Designing a minibinder against Rpo4

The target is Rpo4, a subunit of DNA-directed RNA polymerase from TACK group archaea. Its binding site combines an extended N-terminal segment, which pairs with a binder strand, and neighbouring helices that offer hydrophobic side chains.

Target sequence: MPKEIVKEEEVTLPKVKKILELRQEMGELSYIQKVTLDYAIKLSKLPEEKAEALLEQLMNKASLPRPLAVQIVNVMPKTIDELRTILAGQSKVYLPSEMEKILSIINEFREES

Starting minibinder, 66 residues: GLLDPAEVVALGYVVTVRLYETKDGRLYLEIRLKAPSGTAIRLNFYVNSPEEEEKEEVSEENEESQ

Folding the sequences together gives this model.
């Protein structure tokens, strides 16, 4: 944990990818930075701009708090069961209709391979 | 090596990433990959300080406690 923190926030994996790619232009990454970039590249499902748009829609249309919305963007669950796993740590109980709405929002941003 | 990204997705890992800014303007990243089984991987480093405190930890994290 760094000392004298003045700001902290949850961020999406595509943002991590952008940060480390920009850092890499300034010189070779350390081992741990390379491992982290590899995770960010392989686990990101959207370009940063689309990930940020999805994050905004999850917060605005599904009324999700930012920490939870970021987790959802980083995972991009494909099924209700996967989504339920993410939601299980929350004090609020999500109805099936709420989970279907969240998944439908996610699916609007999901890209086909 | 570390977990294969495909295993992270298939096993339902929760991915948390926090970005910290220090008073002197440095950026610090903390990445956590937590499995339902309780296995956790944490990667920590300063973005702009290639030789400073970097950590990789593997631990068993239990469910949230009060």

All structures and outcomes here are computed, not measured, and reflect how a model rates each variant's interface. Each trial is compared with the parent sequence, the best design so far, which changes only where stated. Residues belong to the binder unless identified as the target's.

1. Q: Leu3 hydrogen-bonds through its backbone to target Tyr39, and Leu19 rests against target Val11 and Ile19. What is p.Leu3Phe/p.Leu19Met likely to do to binding? A: Likely nothing. Phe3 adds contact with target Tyr39, while Met19 trades target Ile19 for Glu9. Strand pairing survives, and the small gains and losses may cancel.

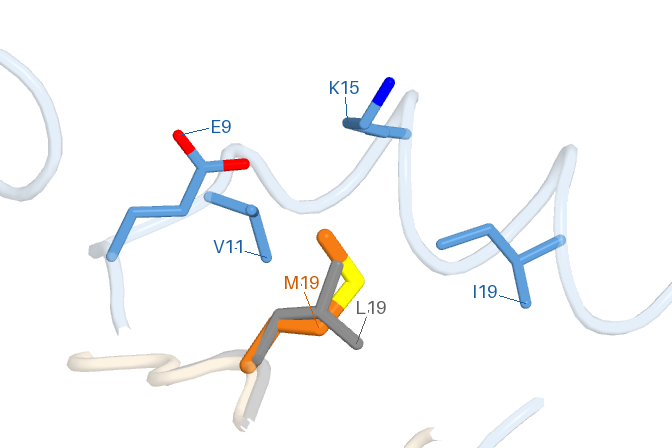
Position 19 in p.Leu19Met, with the old side chain gray, the new one orange, and target Glu9, Val11, Lys15 and Ile19 blue. These views use one predicted model apiece and draw its polar contacts as dashes; a bond that most other predictions lack is treated as absent in the text.

2. Q: Tyr20 contacts target Met1, Pro2, Ile5 and Glu8, while Glu56 grazes target Ile32. Would p.Tyr20Asn/p.Glu56Lys make a stronger or weaker candidate? A: Weaker, by prediction. Asn20 reaches only target Ile5, Lys56 has no lasting partner, and Arg18 loses its salt bridge to target Glu10. Removing the broad aromatic ring is a plausible cost.

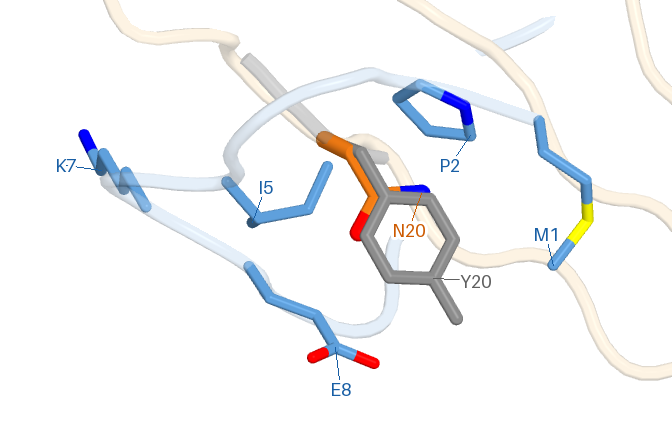
p.Tyr20Asn beside target Met1, Pro2, Ile5 and Glu8.

3. Q: Tyr20 covers the target's N-terminus, and Phe45 sits among target Leu20, Ile32, Gln33 and Thr36. Is p.Tyr20Leu/p.Phe45Trp at least as good as the parent sequence? A: No, it is predicted to fall far short. The binder cannot be placed reliably, so no contacts are available to explain the loss.

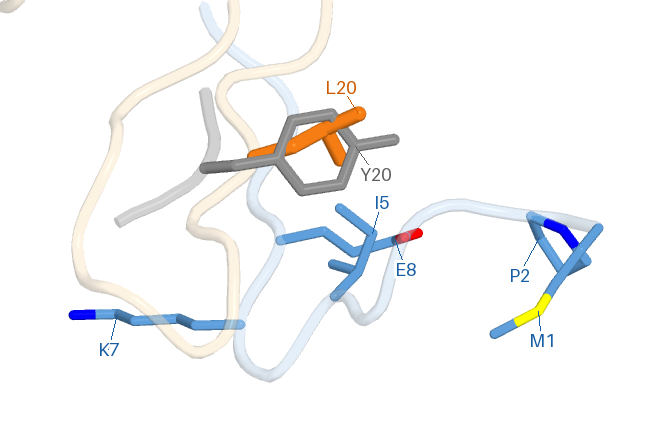
p.Tyr20Leu with target Met1, Pro2, Ile5 and Glu8.

4. Q: On the first strand, Arg18 forms a salt bridge with target Glu10 and Thr22 touches target Pro2. Does p.Arg18Lys/p.Thr22Val outperform the parent sequence? A: No, they are predicted to perform alike. Lys18 bridges to target Glu8 instead, and Val22 still meets target Pro2. Conserving charge at one position and shape at the other probably suffices.

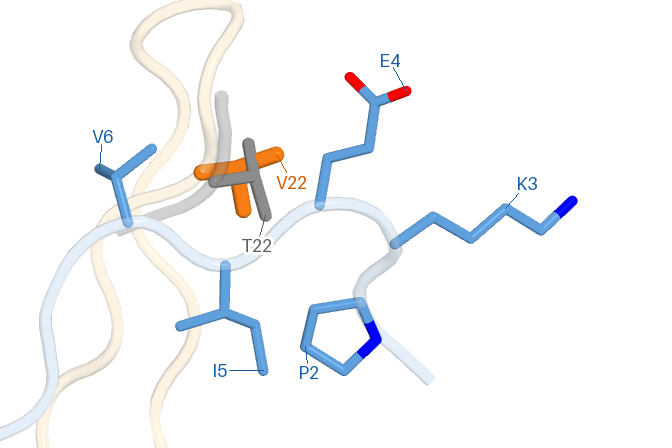
p.Thr22Val alongside target Pro2 through Val6.

5. Q: Phe45 nestles against the target's helices, and Glu54 hydrogen-bonds to target Ser30. Would you expect p.Phe45Trp/p.Glu54Gln to destabilise the complex? A: Yes, the predicted loss is large, and no dependable binding arrangement emerges. Both Trp45 variants behave this way, suggesting that tryptophan is too bulky here, although neither tests it alone.

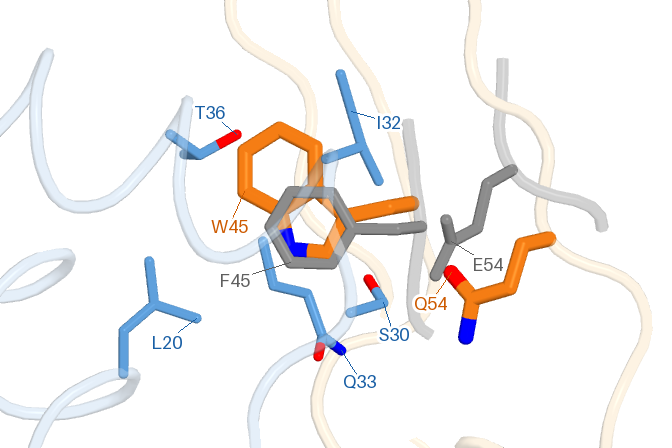
p.Phe45Trp/p.Glu54Gln with target Leu20, Ser30, Ile32, Gln33 and Thr36.

6. Q: Leu33 leans on target Tyr39, and Phe45 reaches target Leu20 from the third strand. What is p.Leu33Phe/p.Phe45Ile likely to do to binding? A: Likely diminish it. Phe33 keeps the same partner, but Ile45 misses target Leu20, and Arg26 comes near the like-charged target Lys3. Position 45 may need phenylalanine's particular size.

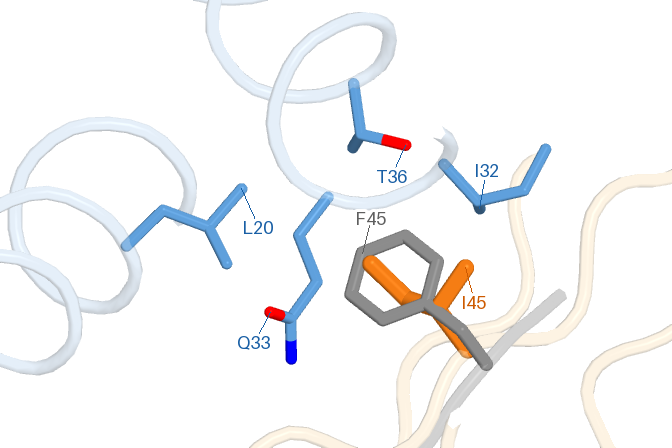
p.Phe45Ile among target Leu20, Ile32, Gln33 and Thr36.

7. Q: Val17, on the pairing strand, contacts target Val11 and Val16, while Glu56 skims target Ile32. Would p.Val17Ala/p.Glu56Ile make a stronger or weaker candidate? A: Much stronger, the model predicts, and it becomes the parent sequence. Ala17 keeps only its backbone bond to target Val11, Ile56 settles against target Ile32, and Pro50 gains target Ser30 and Gln33. A hydrophobic side chain probably suits target Ile32 better than a charge, and alanine may ease crowding, but their contributions cannot be separated.

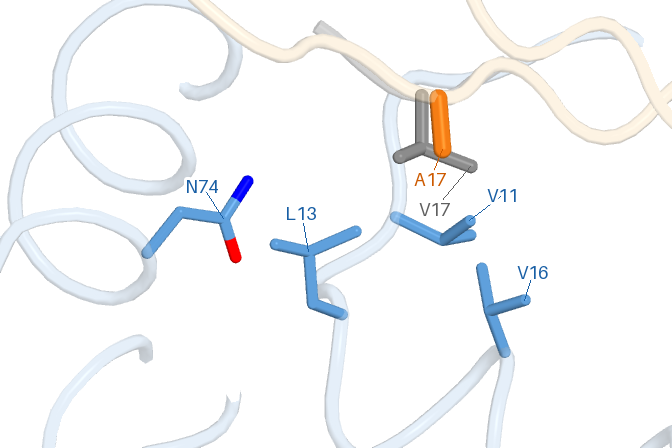
p.Val17Ala near target Val11, Leu13, Val16 and Asn74.

8. Q: Leu3 bonds to target Tyr39. Loop residue Val47 touches target Ile19 and Arg23, and its backbone bonds to target Arg23 and Gln33. Does p.Leu3Val/p.Val47Trp at least match the parent sequence? A: No, predicted binding falls far short. Val3 keeps its bond. Trp47 contacts target Ile19 and Leu20 but loses the backbone bonds, and Pro50 disengages, so the large ring may displace the loop.

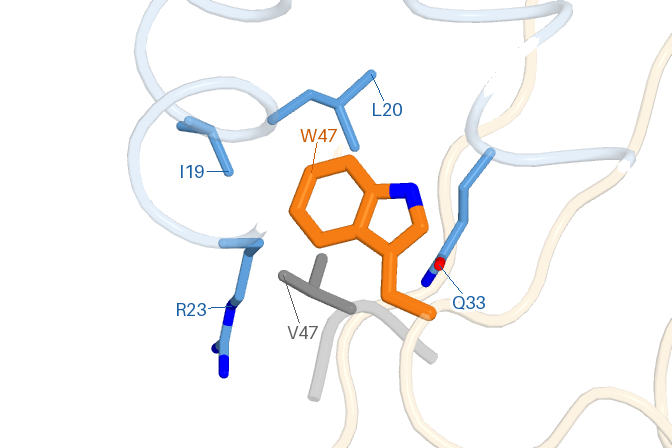
p.Val47Trp with target Ile19, Leu20, Arg23 and Gln33.

9. Q: The Leu3 backbone bonds to target Tyr39, and Ile56 covers target Ile32. Does p.Leu3Phe/p.Ile56His outperform the parent sequence? A: No, it is predicted to underperform. Phe3 scarcely reaches target Tyr39, His56 makes no consistent contact, and Glu53 loses its bond to target Met1. Since Phe3 appears tolerated in trial 1, losing the hydrophobic contact at 56 is the likelier cause.

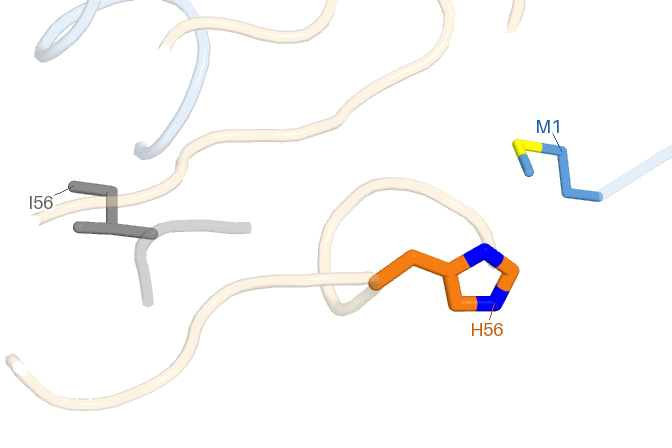
p.Ile56His and target Met1, with the old binder laid onto the new pose.

10. Q: On the second strand, Tyr28 touches target Pro2, and Ile31 touches target Val16 and Thr36. Would you expect p.Tyr28Trp/p.Ile31Ser to destabilise the complex? A: No, predicted stability stays about the same. Trp28 adds target Met1, while Ser31 gives up the old contacts and hydrogen-bonds to target Tyr39 in place of Leu3. The new interactions may offset the lost ones.

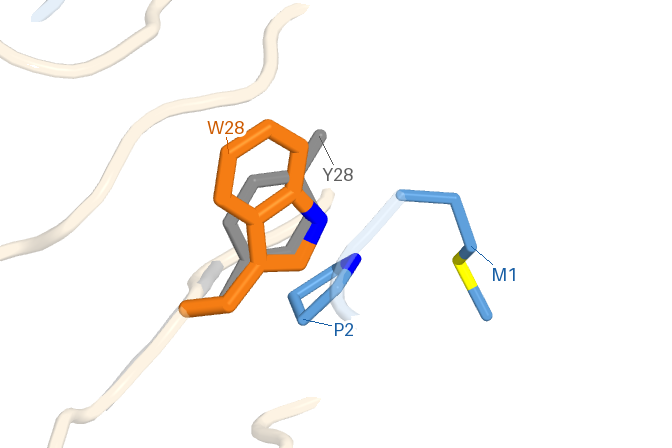
p.Tyr28Trp beside target Met1 and Pro2.

11. Q: Helix residue Val9 only brushes target Leu43, as loop residue Asn48 does target Arg23 and Met26. What is p.Val9Glu/p.Asn48Phe likely to do to binding? A: Likely enhance it, and both mutations join the parent sequence. Glu9 contacts target Leu43 and forms a salt bridge with target Lys45. Phe48 lies against target Arg23 and Met26, whose long side chains suit an aromatic ring. Either mutation, or both, could supply the gain.

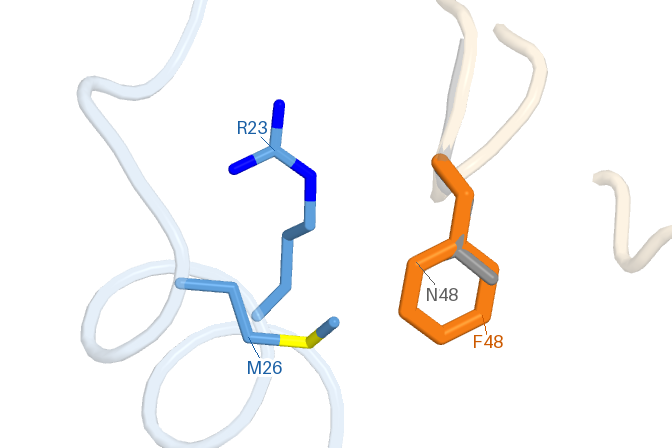
p.Asn48Phe with target Arg23 and Met26.

12. Q: Val8 meets target Tyr39, and Leu19 meets target Val11 and Ile19. Would p.Val8Tyr/p.Leu19Tyr make a stronger or weaker candidate? A: Weaker, as modelled. Tyr8 keeps its partner, Tyr19 swaps target Ile19 for Glu9, and binder Leu43 leaves target Ile32. Met19 makes the same swap without apparent cost, so the bulk of either tyrosine may matter more.

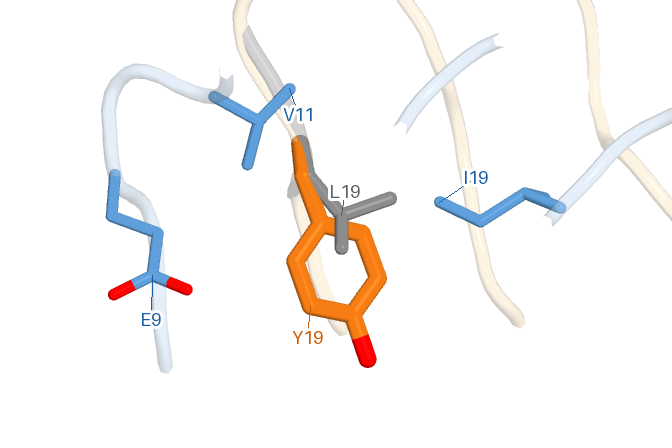
p.Leu19Tyr near target Glu9, Val11 and Ile19.

13. Q: Arg18 lies along target Glu10, and Leu19 spans target Val11 and Ile19. If you need to match the parent sequence, does p.Arg18Leu/p.Leu19Ala clear that bar? A: No, it is expected to fall short. Leu18 still touches target Glu10 but cannot complement its charge. Ala19 stays paired to the target strand but misses target Ile19. Lost charge, lost hydrophobic volume or both may be responsible.

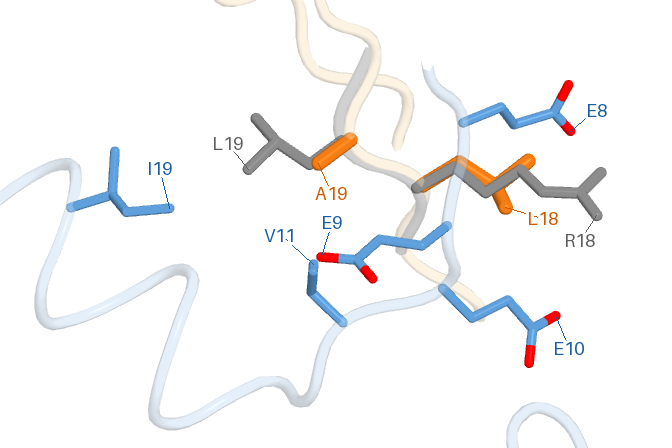
p.Arg18Leu/p.Leu19Ala with target Glu8 through Val11 and Ile19.

14. Q: Leu3 bonds to target Tyr39, and the terminal Gln66 hardly meets target Gly89. Does p.Leu3Ser/p.Gln66Val outperform the parent sequence? A: No, it underperforms in the prediction. Ser3 loses the backbone bond, and Val66 finds no stable partner. Serine may loosen the N-terminal loop, though the contacts offer little evidence.

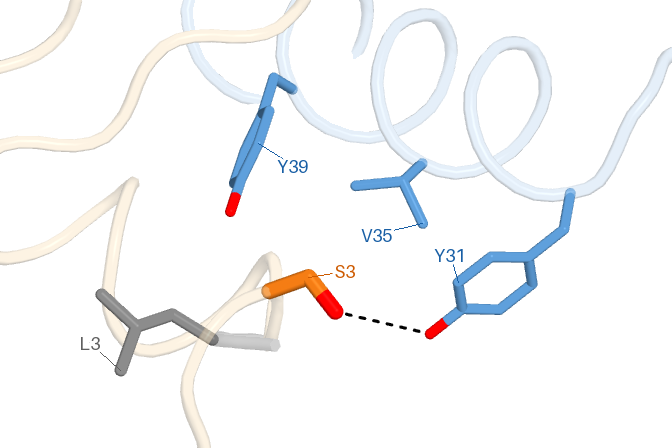
p.Leu3Ser and target Tyr31, Val35 and Tyr39, with the old binder laid onto the new pose.

15. Q: Val14 grazes target Gln71, and Ile56 rests on target Ile32. Would you expect p.Val14Thr/p.Ile56Val to destabilise the complex? A: Yes, it is predicted to be less stable. Both new residues keep the old partners, so the contacts do not explain this. Valine may simply bury less surface than isoleucine.

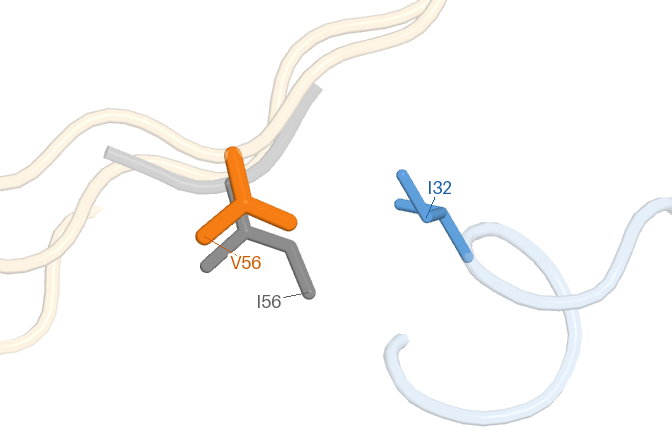
p.Ile56Val beside target Ile32.

16. Q: Leu3 bonds to target Tyr39, and Ile31 now contacts only target Thr36. What is p.Leu3Pro/p.Ile31Phe likely to do to binding? A: Likely enhance it, and this variant becomes the parent sequence. Pro3 retains the backbone bond, while Phe31 spans target Leu13, Val16, Thr36 and Tyr39. The ring plausibly fills space between the target's helices, and proline may steady the loop, but neither is tested alone.

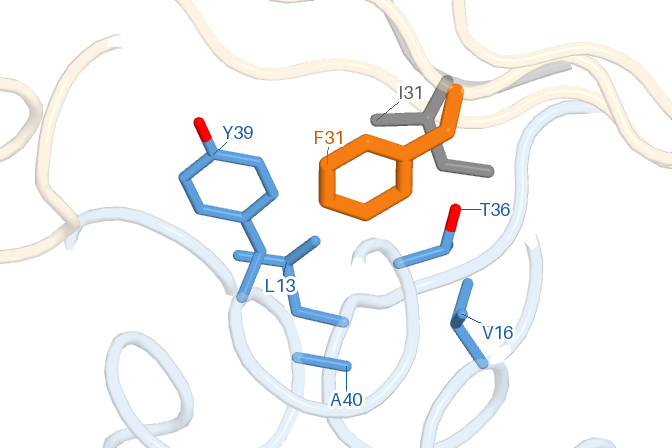
p.Ile31Phe among target Leu13, Val16, Thr36, Tyr39 and Ala40.

17. Q: Tyr28 contacts target Met1 and Pro2, and Glu53 hydrogen-bonds to the backbone of target Met1. Would p.Tyr28Met/p.Glu53Phe make a stronger or weaker candidate? A: Neither, as predicted binding is about equal. Both new side chains touch target Pro2, and this nonpolar contact may make up for losing target Met1.

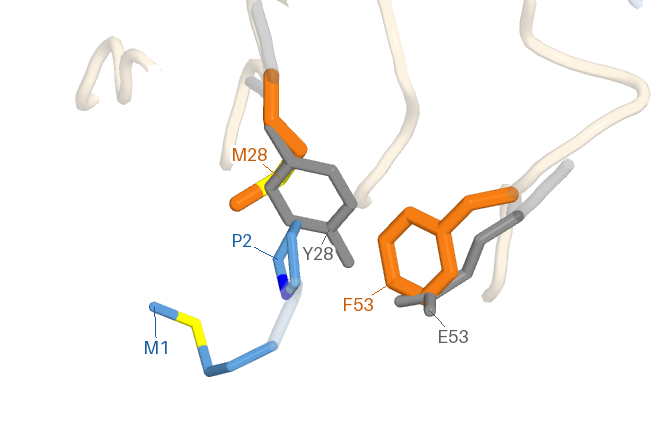
p.Tyr28Met/p.Glu53Phe with target Met1 and Pro2.

18. Q: Glu9 pairs with target Lys45, and Phe48 covers target Arg23 and Met26. Is p.Glu9Gly/p.Phe48Val at least as good as the parent sequence? A: No, its computed binding falls short. Gly9 cannot form the salt bridge, and Val48 reaches only target Met26. This supports the reading of trial 11, again without separating the two positions.

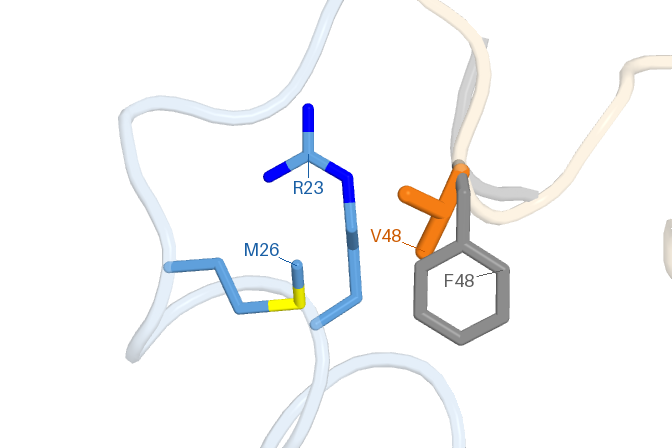
p.Phe48Val near target Arg23 and Met26.

19. Q: Thr22 touches target Pro2, while Glu54 bonds to target Ser30 and lies against target Ile32. Does p.Thr22Asn/p.Glu54Lys outperform the parent sequence? A: No, it is expected to underperform. Asn22 merely skims the target's N-terminal segment, and Lys54 disengages. New salt bridges from Lys23 to target Glu4 and from Glu52 to target Arg23 apparently do not compensate.

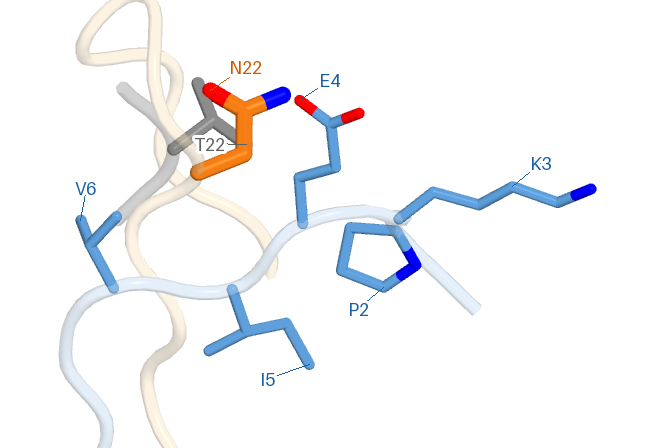
p.Thr22Asn alongside target Pro2 through Val6.

The best design overall comes from trial 16. It carries p.Leu3Pro/p.Val9Glu/p.Val17Ala/p.Ile31Phe/p.Asn48Phe/p.Glu56Ile, has a confidently modelled interface, and is predicted to bind far better than the starting design.

Final sequence: GLPDPAEVEALGYVVTARLYETKDGRLYLEFRLKAPSGTAIRLNFYVFSPEEEEKIEVSEENEESQ

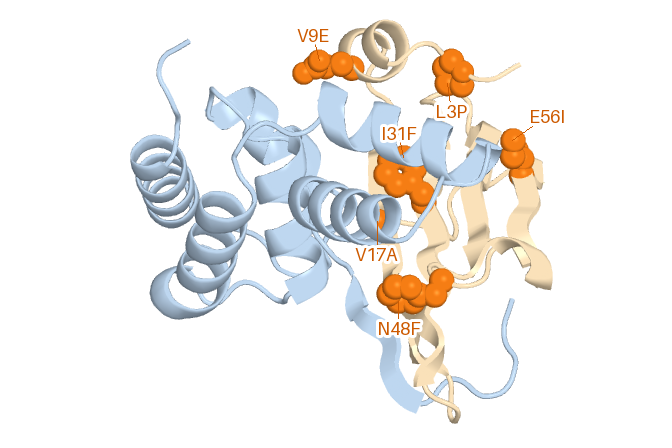
The final complex, with the target pale blue, the binder pale orange, and side chains that differ from the start as orange spheres.

For this target, the predictions favor a binder whose residues 17 to 23 pair backbone to backbone with the target's N-terminal segment. Along that stretch they favor a positive charge at 18, leucine or methionine at 19, tyrosine at 20, and threonine or valine at 22. Against the target's helices they favor well-fitted hydrophobic side chains: Phe31, Phe45, a compact Val47, Phe48 and Ile56. At the edges, Glu9 complements target Lys45 and Glu54 bonds to target Ser30. Pro3 and the small Ala17 accompany gains, although paired mutations leave every individual preference an inference.

Position 28 appears to accept several large side chains. The predictions argue against tryptophan at 45 or 47, smaller replacements for Tyr20, Phe45, Phe48 or Ile56, very small or very bulky residues at 19, and reversing the charge at 54.